Antibody Fv mutations against a bacterial NUMOD4 domain-containing protein

Target sequence: MEVKDWENLVLNTEVGSHCFFTLIDDKDISRGYAQIRRAKHFGYNICFTRLYGNKFYFEKIEEGRTQQYINRRK

Starting Fv, numbered sequentially along each chain: VH: QVQLQESGPGLVAPSQSLSITCTVSGFSLTGNEVNWVRQPPGKGLEWLGMINYVGQEEYNSALKSRLSISKDNSKSQVFLKMNSLHTDDTARYYCARPRRSSFRYWGQGTTVTVSS VL: DIVLTQSPASLSASVGETVTITCRASGNVLNRLAWYQQKQGKSPQLLVYYADNLGDGVPSRFSGSGSGTQYSLKINSLQPDDFGSYYCQHLLDPATFGGGTKLEIK

A model of the two together, with the target as the first chain:
């Protein structure tokens, strides 16, 4: 999953929804953790954790400051 | 308001296939998962499978060889297909939407009887 | 797979009594444990999510507790409307229900 895919996941997942991911490549796993950490910086409450092997759990618990998240600059 | 409604064939012969449609409203399949659950008469709840908003599917391992789940996001419909029916597949079939790691929203269910 | 073992399978009680139903998980479910009530002929209805949070409109005489692999549903001061079946459930790959508890009027 690319950076934009993670951003779309954060923005488009409804509060209280969850999903599972298979992430094999270490770069994909690192990107996922980094993108979720960035979302948390903007107030999103998200559970993102490895369950077992290459299977990961994502749950959006609380909405963040969505406009600031969208408007971020490098 | 969130609603789910199952529509199925009612009576199906053994060895044939079952097709059930879950029509949803009040939420989008592009952001939400739908699960299938059945309950044989007088028995407990059995999870069958799910399709999530990114199109990933999971199935009850005991039934996986006979099940397929698909969806049409634009029609707000989720489809359950079960092949090679047995009389033991007689049950009430539900679709359900999870929220906060629980099935907050359930359809009314549709009864399917597998009989000659 | 994380199996849920629910007990008792059936229970008889009188109006006004307090009952406790238990659910043991074969692995950690991250406190993502739900309880449902099902009345005969009806769809299941959510009572508890995240182990101890009451669903909307659920009377406060219901309470959930537990963590890790051990969970309980307590019903204080049973009402006539509380008789039916109860199920625990988790959604952590794959989703699994407990075997159920029938709560009958004595």
């Amino acid at each position: 999953m690319e950076v934009k895919d993670w951003e779309n996941l954060v923005l488009n997942t409804e509060v209280g929804s969850h999903c599972f991911f298979t992430l094999i490549d270490d770069k994909d796993i690192s990107r996922g953790y980094a993108q979720i950490r960035r979302a948390k910086h903007f107030g999103y409450n998200i559970c993102f954790t490895r369950l077992y092997g290459n299977k990961f759990y994502f749950e959006k618990i609380e909405e963040g400051r969505t406009q600031q998240y969208i408007n971020r600059r490098k | 308001q969130v609603q789910l409604q199952e529509s199925g064939p009612g009576l199906v012969a053994p060895s044939q296939s079952l097709s059930i449609t879950c029509t949803v409203s009040g939420f989008s399949l592009t952001g939400n998962e739908v699960n299938w659950v059945r309950q044989p008469p007088g028995k407990g709840l059995e999870w069958l499978g799910m399709i999530n908003y990114v199109g990933q599917e999971e199935y009850n391992s005991a039934l996986k060889s006979r099940l397929s789940i698909s969806k049409d996001n634009s029609k707000s419909q989720v489809f359950l297909k079960m092949n090679s029916l047995h009389t033991d597949d007689t049950a009430r079939y539900y679709c359900a939407r999870p929220r906060r790691s629980s099935f907050r929203y359930w359809g009314q269910g549709t009864t399917v009887t597998v009989s000659s | 797979d994380i199996v849920l073992t629910q007990s008792p399978a059936s229970l008889s009680a009188s109006v006004g009594e307090t009952v406790t139903i238990t659910c043991r998980a074969s692995g950690n479910v991250l406190n993502r444990l739900a309880w449902y009530q099902q009345k005969q002929g009806k769809s299941p209805q959510l009572l508890v999510y995240y182990a101890d949070n009451l669903g909307d409109g659920v009377p406060s005489r219901f309470s959930g507790s537990g963590s890790g692999t051990q969970y309980s549903l307590k019903i204080n001061s049973l009402q006539p409307d509380d008789f039916g079946s109860y199920y625990c459930q988790h959604l952590l790959d794959p989703a699994t229900f407990g075997g159920g508890t029938k709560l009958e009027i004595k």

All structures and effects on binding described here are computational predictions, not experimental measurements.

1. Heavy-chain Y53F/light-chain R32K is predicted to impair binding. Tyr53, in CDR-H2, rests against target Leu9 and Cys19; in a shifted pose, phenylalanine also reaches Met1, Asp5 and Phe21. Lysine keeps the CDR-L1 salt bridge to target Glu59, but light-chain Tyr50 and Leu92 lose their packing against the target. Neither mutation can be blamed individually.

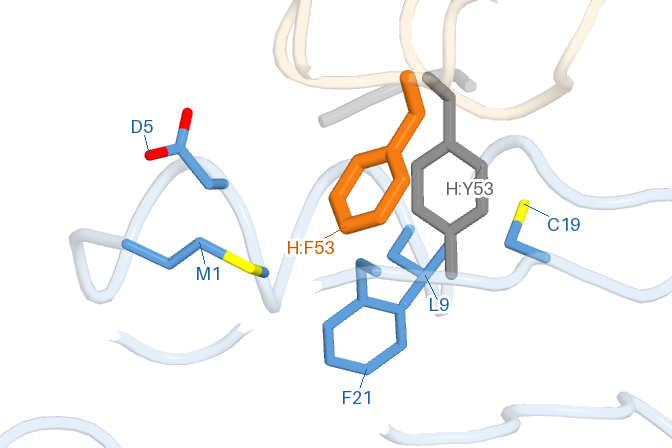
Heavy-chain Y53F near target Leu9, Cys19 and Phe21, with the old binder overlaid on the new pose (old side chain gray, new orange, target residues blue). Dashes in these pictures mark polar contacts in a single prediction; the text counts only contacts that most of the models share.

2. Heavy-chain R100K/S101I, in CDR-H3, is predicted to be neutral. The hydrogen bond from position 100 to target Gly16 joins backbone to backbone and survives the swap. Ile101 trades serine's hydrogen bond to target Tyr57 for packing against Tyr57 and His18, while light-chain Leu91 loses its hold on His18. Gains and losses may cancel.

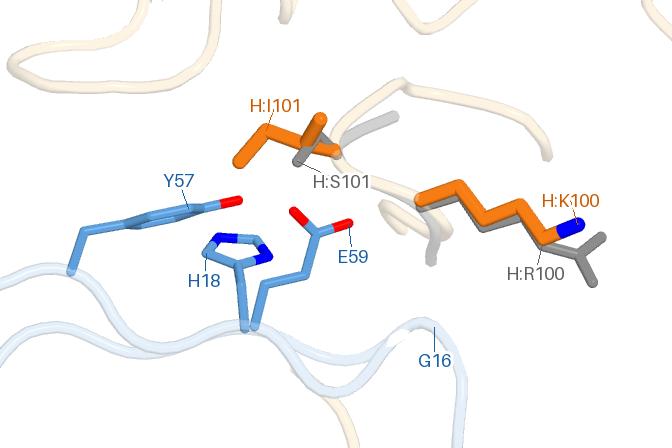
Heavy-chain R100K/S101I with target Gly16, His18, Tyr57 and Glu59.

3. With heavy-chain E33Y/light-chain Y50R, the modelled interaction gets weaker. Glu33 in CDR-H1 only grazes target His18, whereas tyrosine bonds to its backbone and lies against His18 and Cys19. In CDR-L2, Arg50 forms a salt bridge to target Glu59 in place of tyrosine's hydrogen bond and packing. Losing that ring may outweigh the gains, though the mutations are not separated.

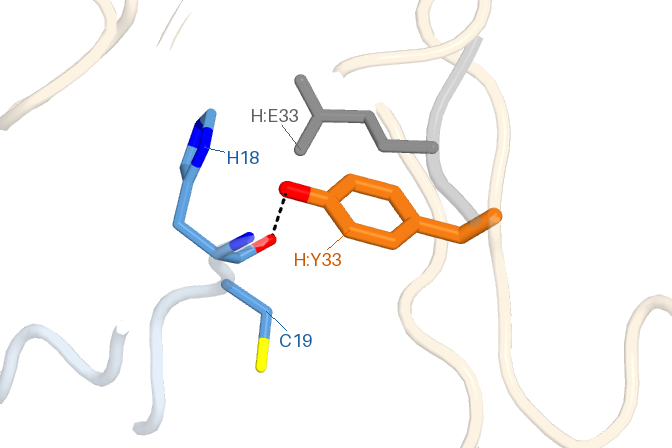
Heavy-chain E33Y beside target His18 and Cys19.

4. Heavy-chain G31S/light-chain N53S is predicted to improve binding, and this candidate becomes the parent sequence. In CDR-H1, Gly31 brushes target Asn12, Thr13, Glu14 and Ser17, and serine brushes just Glu14 and Ser17. Light-chain position 53 has no consistent contact before or after. Light-chain Arg32 gains packing with target Cys47, and heavy-chain Asn32 loses its bond to target Ser17. These contacts do not explain the gain.

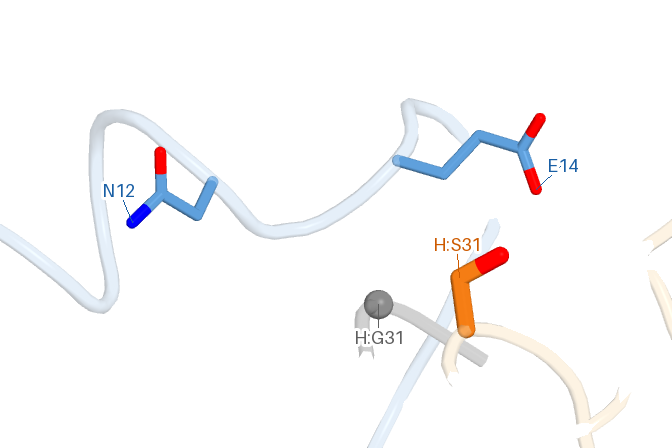
Heavy-chain G31S near target Asn12 and Glu14.

5. Light-chain R32Y is predicted to be strongly deleterious. Arginine pairs with target Glu59 and leans on Cys47; with tyrosine, the complex cannot be modelled reliably. A rigid, neutral ring cannot supply that salt bridge, which suggests that a long, positive side chain matters here.

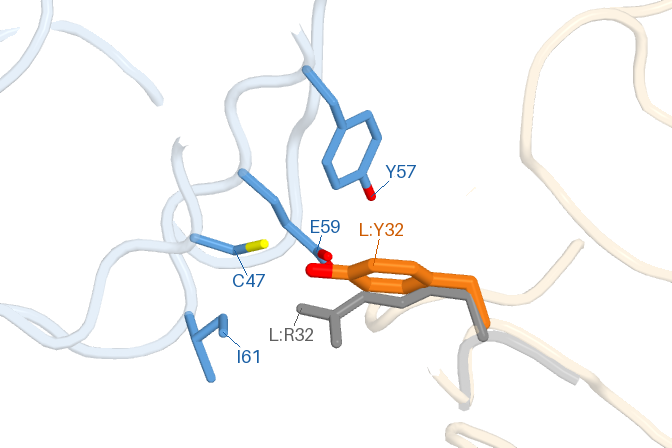
Light-chain R32Y overlaid on the parent's pose, with target Cys47, Tyr57, Glu59 and Ile61.

6. Heavy-chain P98K makes the modelled interaction much weaker. Proline in CDR-H3 sits against target His18, and lysine keeps this contact while adding a hydrogen bond to it. Heavy-chain Tyr53 also gains a bond to target Thr13. The contacts do not account for the loss; a long, charged side chain may be costly to accommodate here.

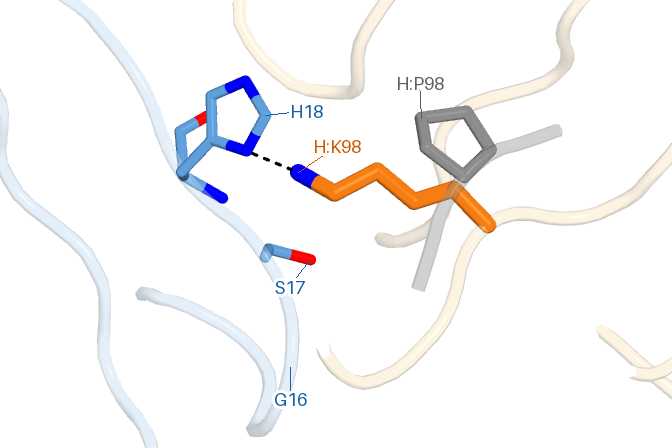
Heavy-chain P98K with target Gly16, Ser17 and His18.

7. Light-chain Y50E is predicted to impair binding severely. Tyrosine both hydrogen-bonds to target Glu59 and lies against it, while the glutamate candidate has no dependable pose. Removing the ring and placing a negative charge near Glu59 probably both contribute.

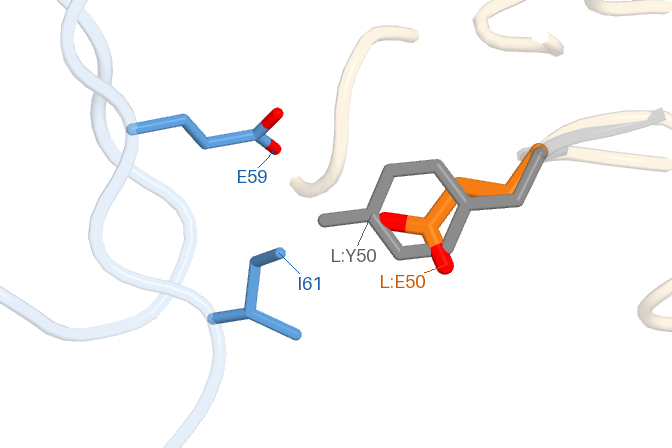
Light-chain Y50E overlaid on the parent's pose, with target Glu59 and Ile61.

8. For light-chain Y50I, the modelled interaction is far weaker, again without a trustworthy pose. Isoleucine is uncharged, so repulsion alone cannot explain this position's sensitivity. Tyrosine's combination of a flat surface and a hydroxyl that reaches target Glu59 seems to be what counts.

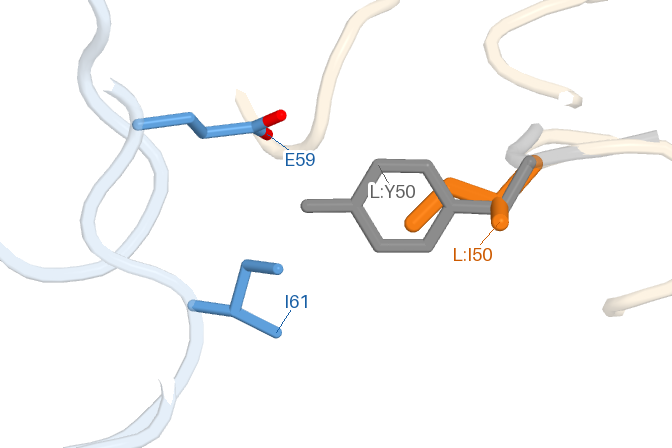
Light-chain Y50I overlaid on the parent's pose, with target Glu59 and Ile61.

9. Heavy-chain S31V/light-chain L91F is predicted to be highly deleterious. Val31 skims target Asn12 instead of Glu14 and Ser17, and Phe91 in CDR-L3 meets target His18 as leucine does. The contacts say little, but losing a hydroxyl beside a polar loop or crowding His18 could be responsible.

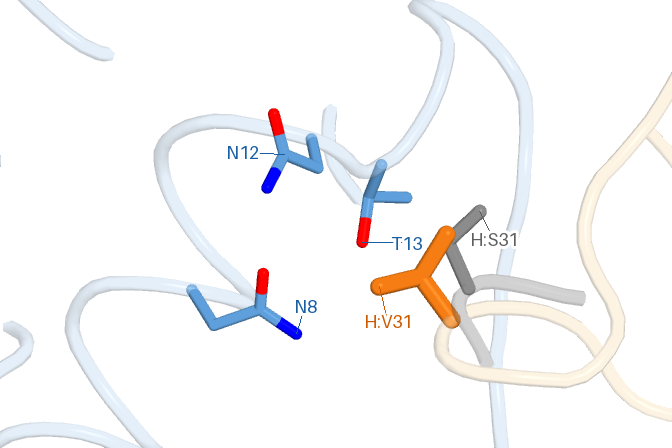
Heavy-chain S31V near target Asn8, Asn12 and Thr13, with the old binder overlaid on the new pose.

10. Heavy-chain R99L/light-chain G55A leaves the modelled interaction essentially unchanged. Arg99 has only glancing contact with target Val15 and Gly16 in the parent sequence, and leucine settles against Gly16. Light-chain position 55 makes no lasting contact either way. Arg99's charge appears dispensable in this background.

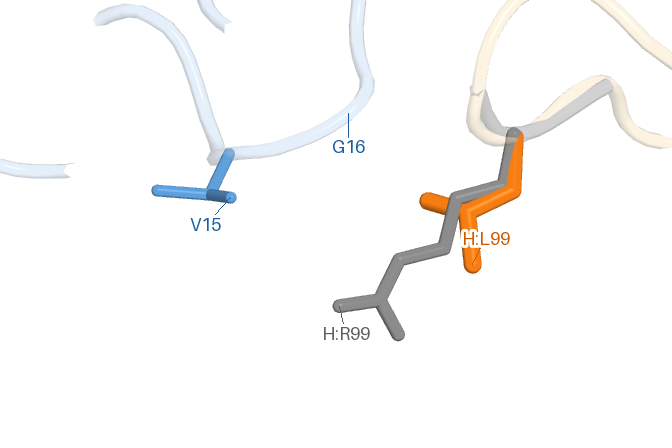
Heavy-chain R99L beside target Val15 and Gly16.

11. Heavy-chain N32I/Y53S is predicted to impair binding. Isoleucine cannot keep asparagine's hydrogen bond to target Glu14. Tyr53, by now only loosely touching target Thr13, His18 and Cys19, gives way to a serine that just reaches Cys19. The pose moves, bringing heavy-chain Phe27 against Glu14 and taking light-chain Arg32 off target Cys47. Either the lost bond or the shorter side chain could explain the result.

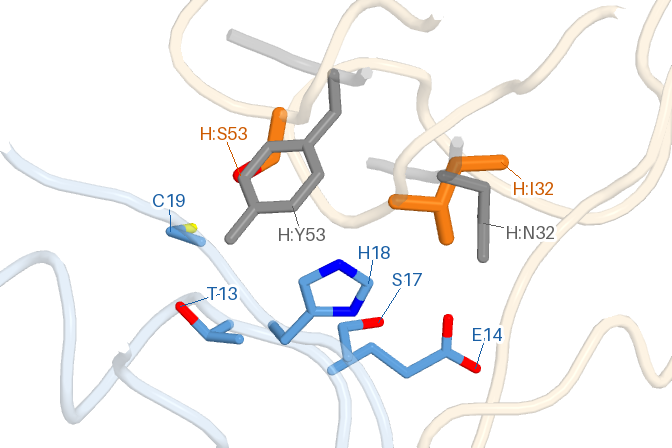
Heavy-chain N32I/Y53S with target Thr13, Glu14, Ser17, His18 and Cys19.

12. Heavy-chain N32H/P98S is predicted to be neutral. His32 gives up the hydrogen bond to target Glu14, Ser98 retains little contact with target His18, and heavy-chain Arg97 loses its salt bridge to Glu14. In possible compensation, heavy-chain Ser31 and Glu33 bond to target Ser17 and His18, and Met50 meets target Phe20. At least in this pairing, a small residue can replace proline.

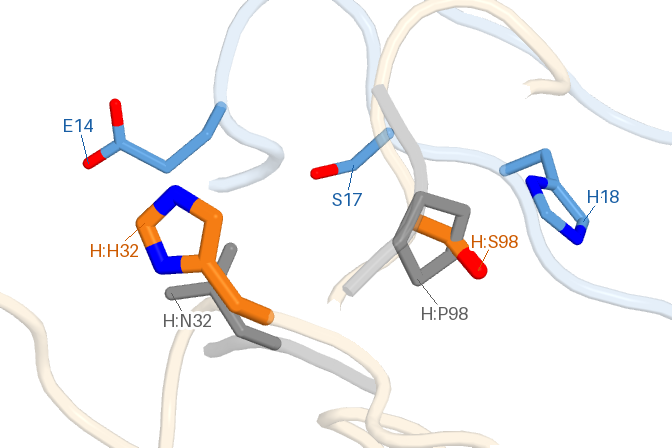
Heavy-chain N32H/P98S with target Glu14, Ser17 and His18.

13. Light-chain N31D/L91R is predicted to impair binding greatly, and yields no reliable complex. Asn31 has no regular target contact in the parent sequence, whereas Leu91 rests on target His18. Forcing a long, charged side chain into that site is a plausible cause, though Asp31 may share responsibility.

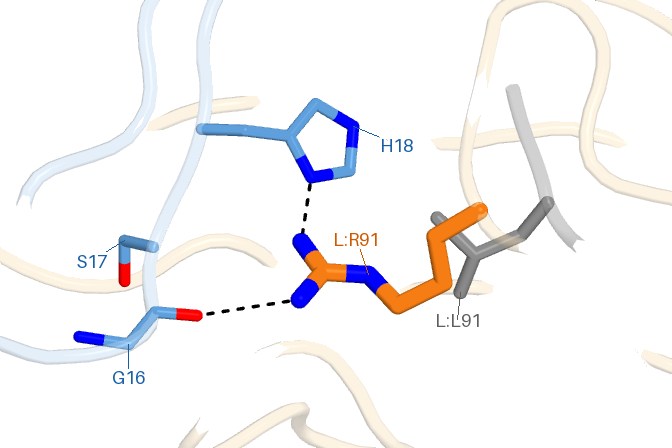
Light-chain L91R with target Gly16, Ser17 and His18.

14. With heavy-chain Y53Q, the modelled interaction gets much stronger, and the candidate becomes the parent sequence. Where tyrosine makes only light contact, glutamine packs against target Leu9 and Cys19 and hydrogen-bonds to Thr13 and the His18 backbone. The pose shifts: heavy-chain Ser31 bonds to the backbone of target Asn12 and Glu14, and Asn32 regains target Ser17, although light-chain Arg32 leaves target Cys47. A slender side chain with an amide tip seems to let CDR-H1 and CDR-H2 seat together.

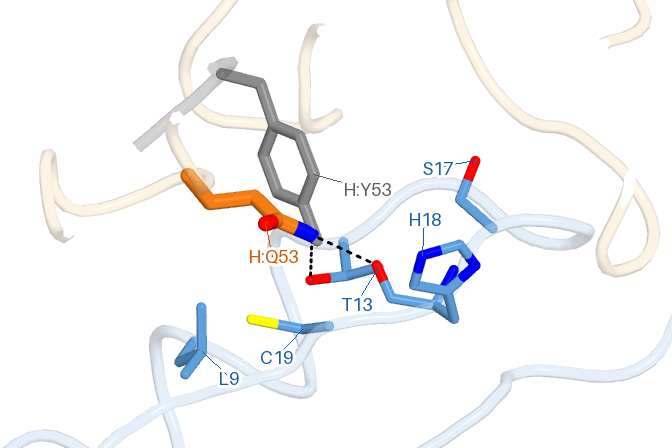
Heavy-chain Y53Q with target Leu9, Thr13, Ser17, His18 and Cys19.

15. In the new background, heavy-chain P98K is predicted to be strongly deleterious. Lysine again adds a hydrogen bond to target His18. However, the pose changes, and heavy-chain Ser31 and Asn32 lose their bonds to the target's Asn12–Glu14 loop. A new salt bridge from heavy-chain Arg99 to Glu14 apparently cannot compensate.

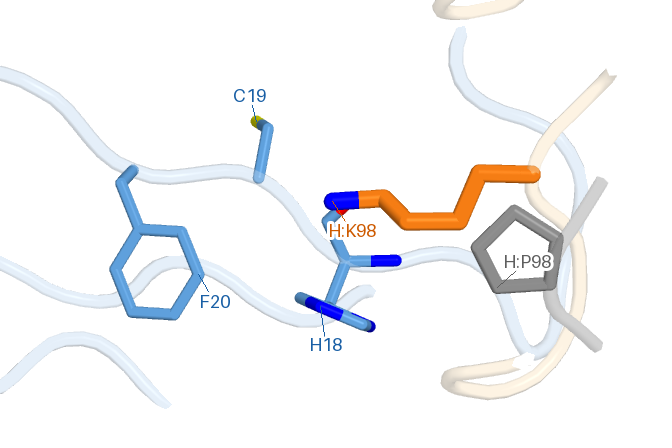
Heavy-chain P98K with target His18, Cys19 and Phe20.

16. Heavy-chain Q53F makes the modelled interaction far weaker. Phenylalanine keeps the packing with target Leu9 and Cys19 but cannot hydrogen-bond to Thr13 or the His18 backbone. As the pose shifts, heavy-chain Ser31 also loses its bonds to the target backbone. Glutamine's advantage therefore probably lies in its polar tip.

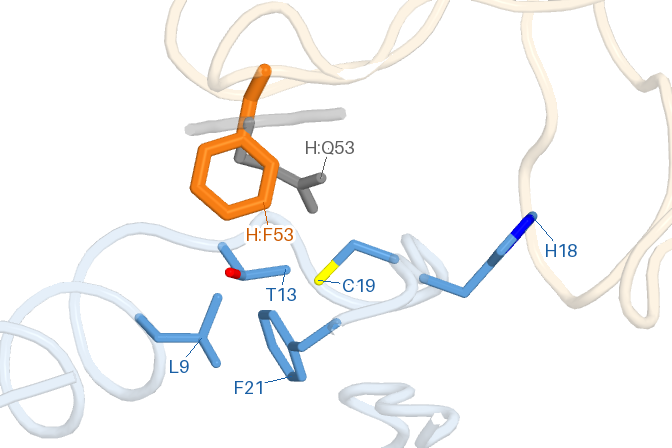
Heavy-chain Q53F with target Leu9, Thr13, His18, Cys19 and Phe21.

The best design is candidate 14, which carries heavy-chain G31S/Y53Q and light-chain N53S. Its complex is modelled with confidence, and it is predicted to bind much more strongly than the starting Fv.

Final sequence: VH: QVQLQESGPGLVAPSQSLSITCTVSGFSLTSNEVNWVRQPPGKGLEWLGMINQVGQEEYNSALKSRLSISKDNSKSQVFLKMNSLHTDDTARYYCARPRRSSFRYWGQGTTVTVSS VL: DIVLTQSPASLSASVGETVTITCRASGNVLNRLAWYQQKQGKSPQLLVYYADSLGDGVPSRFSGSGSGTQYSLKINSLQPDDFGSYYCQHLLDPATFGGGTKLEIK

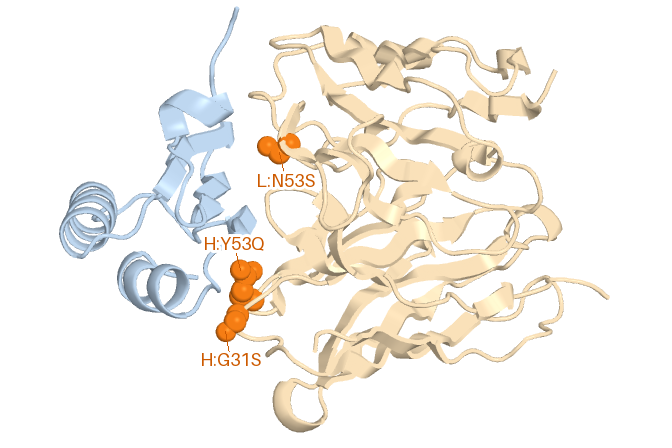
The whole final complex, with the target pale blue, the binder pale orange and side chains that differ from the start as orange spheres.

Along the target's Asn12–Cys19 stretch, the predictions favor polar side chains that make hydrogen bonds. The clearest case is glutamine at heavy-chain 53, which packs and bonds at once, supported by heavy-chain Ser31 and Asn32. Beside target His18, they favor compact residues, such as proline at heavy-chain 98 and leucine at light-chain 91.

At target Glu59, the predictions favor light-chain Arg32 for its charge and Tyr50 for its ring and hydroxyl. The final model also has salt bridges that no single mutation tests: heavy-chain Arg97 to target Glu14, heavy-chain Arg99 and Arg100 to Glu62, heavy-chain Glu58 and light-chain Asp93 to Lys55, and light-chain Asp52 to Arg72.

The predictions argue against aromatic rings at heavy-chain 53, lysine at heavy-chain 98, tyrosine at light-chain 32 and replacing light-chain Tyr50. Less certainly, since those mutations come in pairs, they also disfavor larger residues at light-chain 91.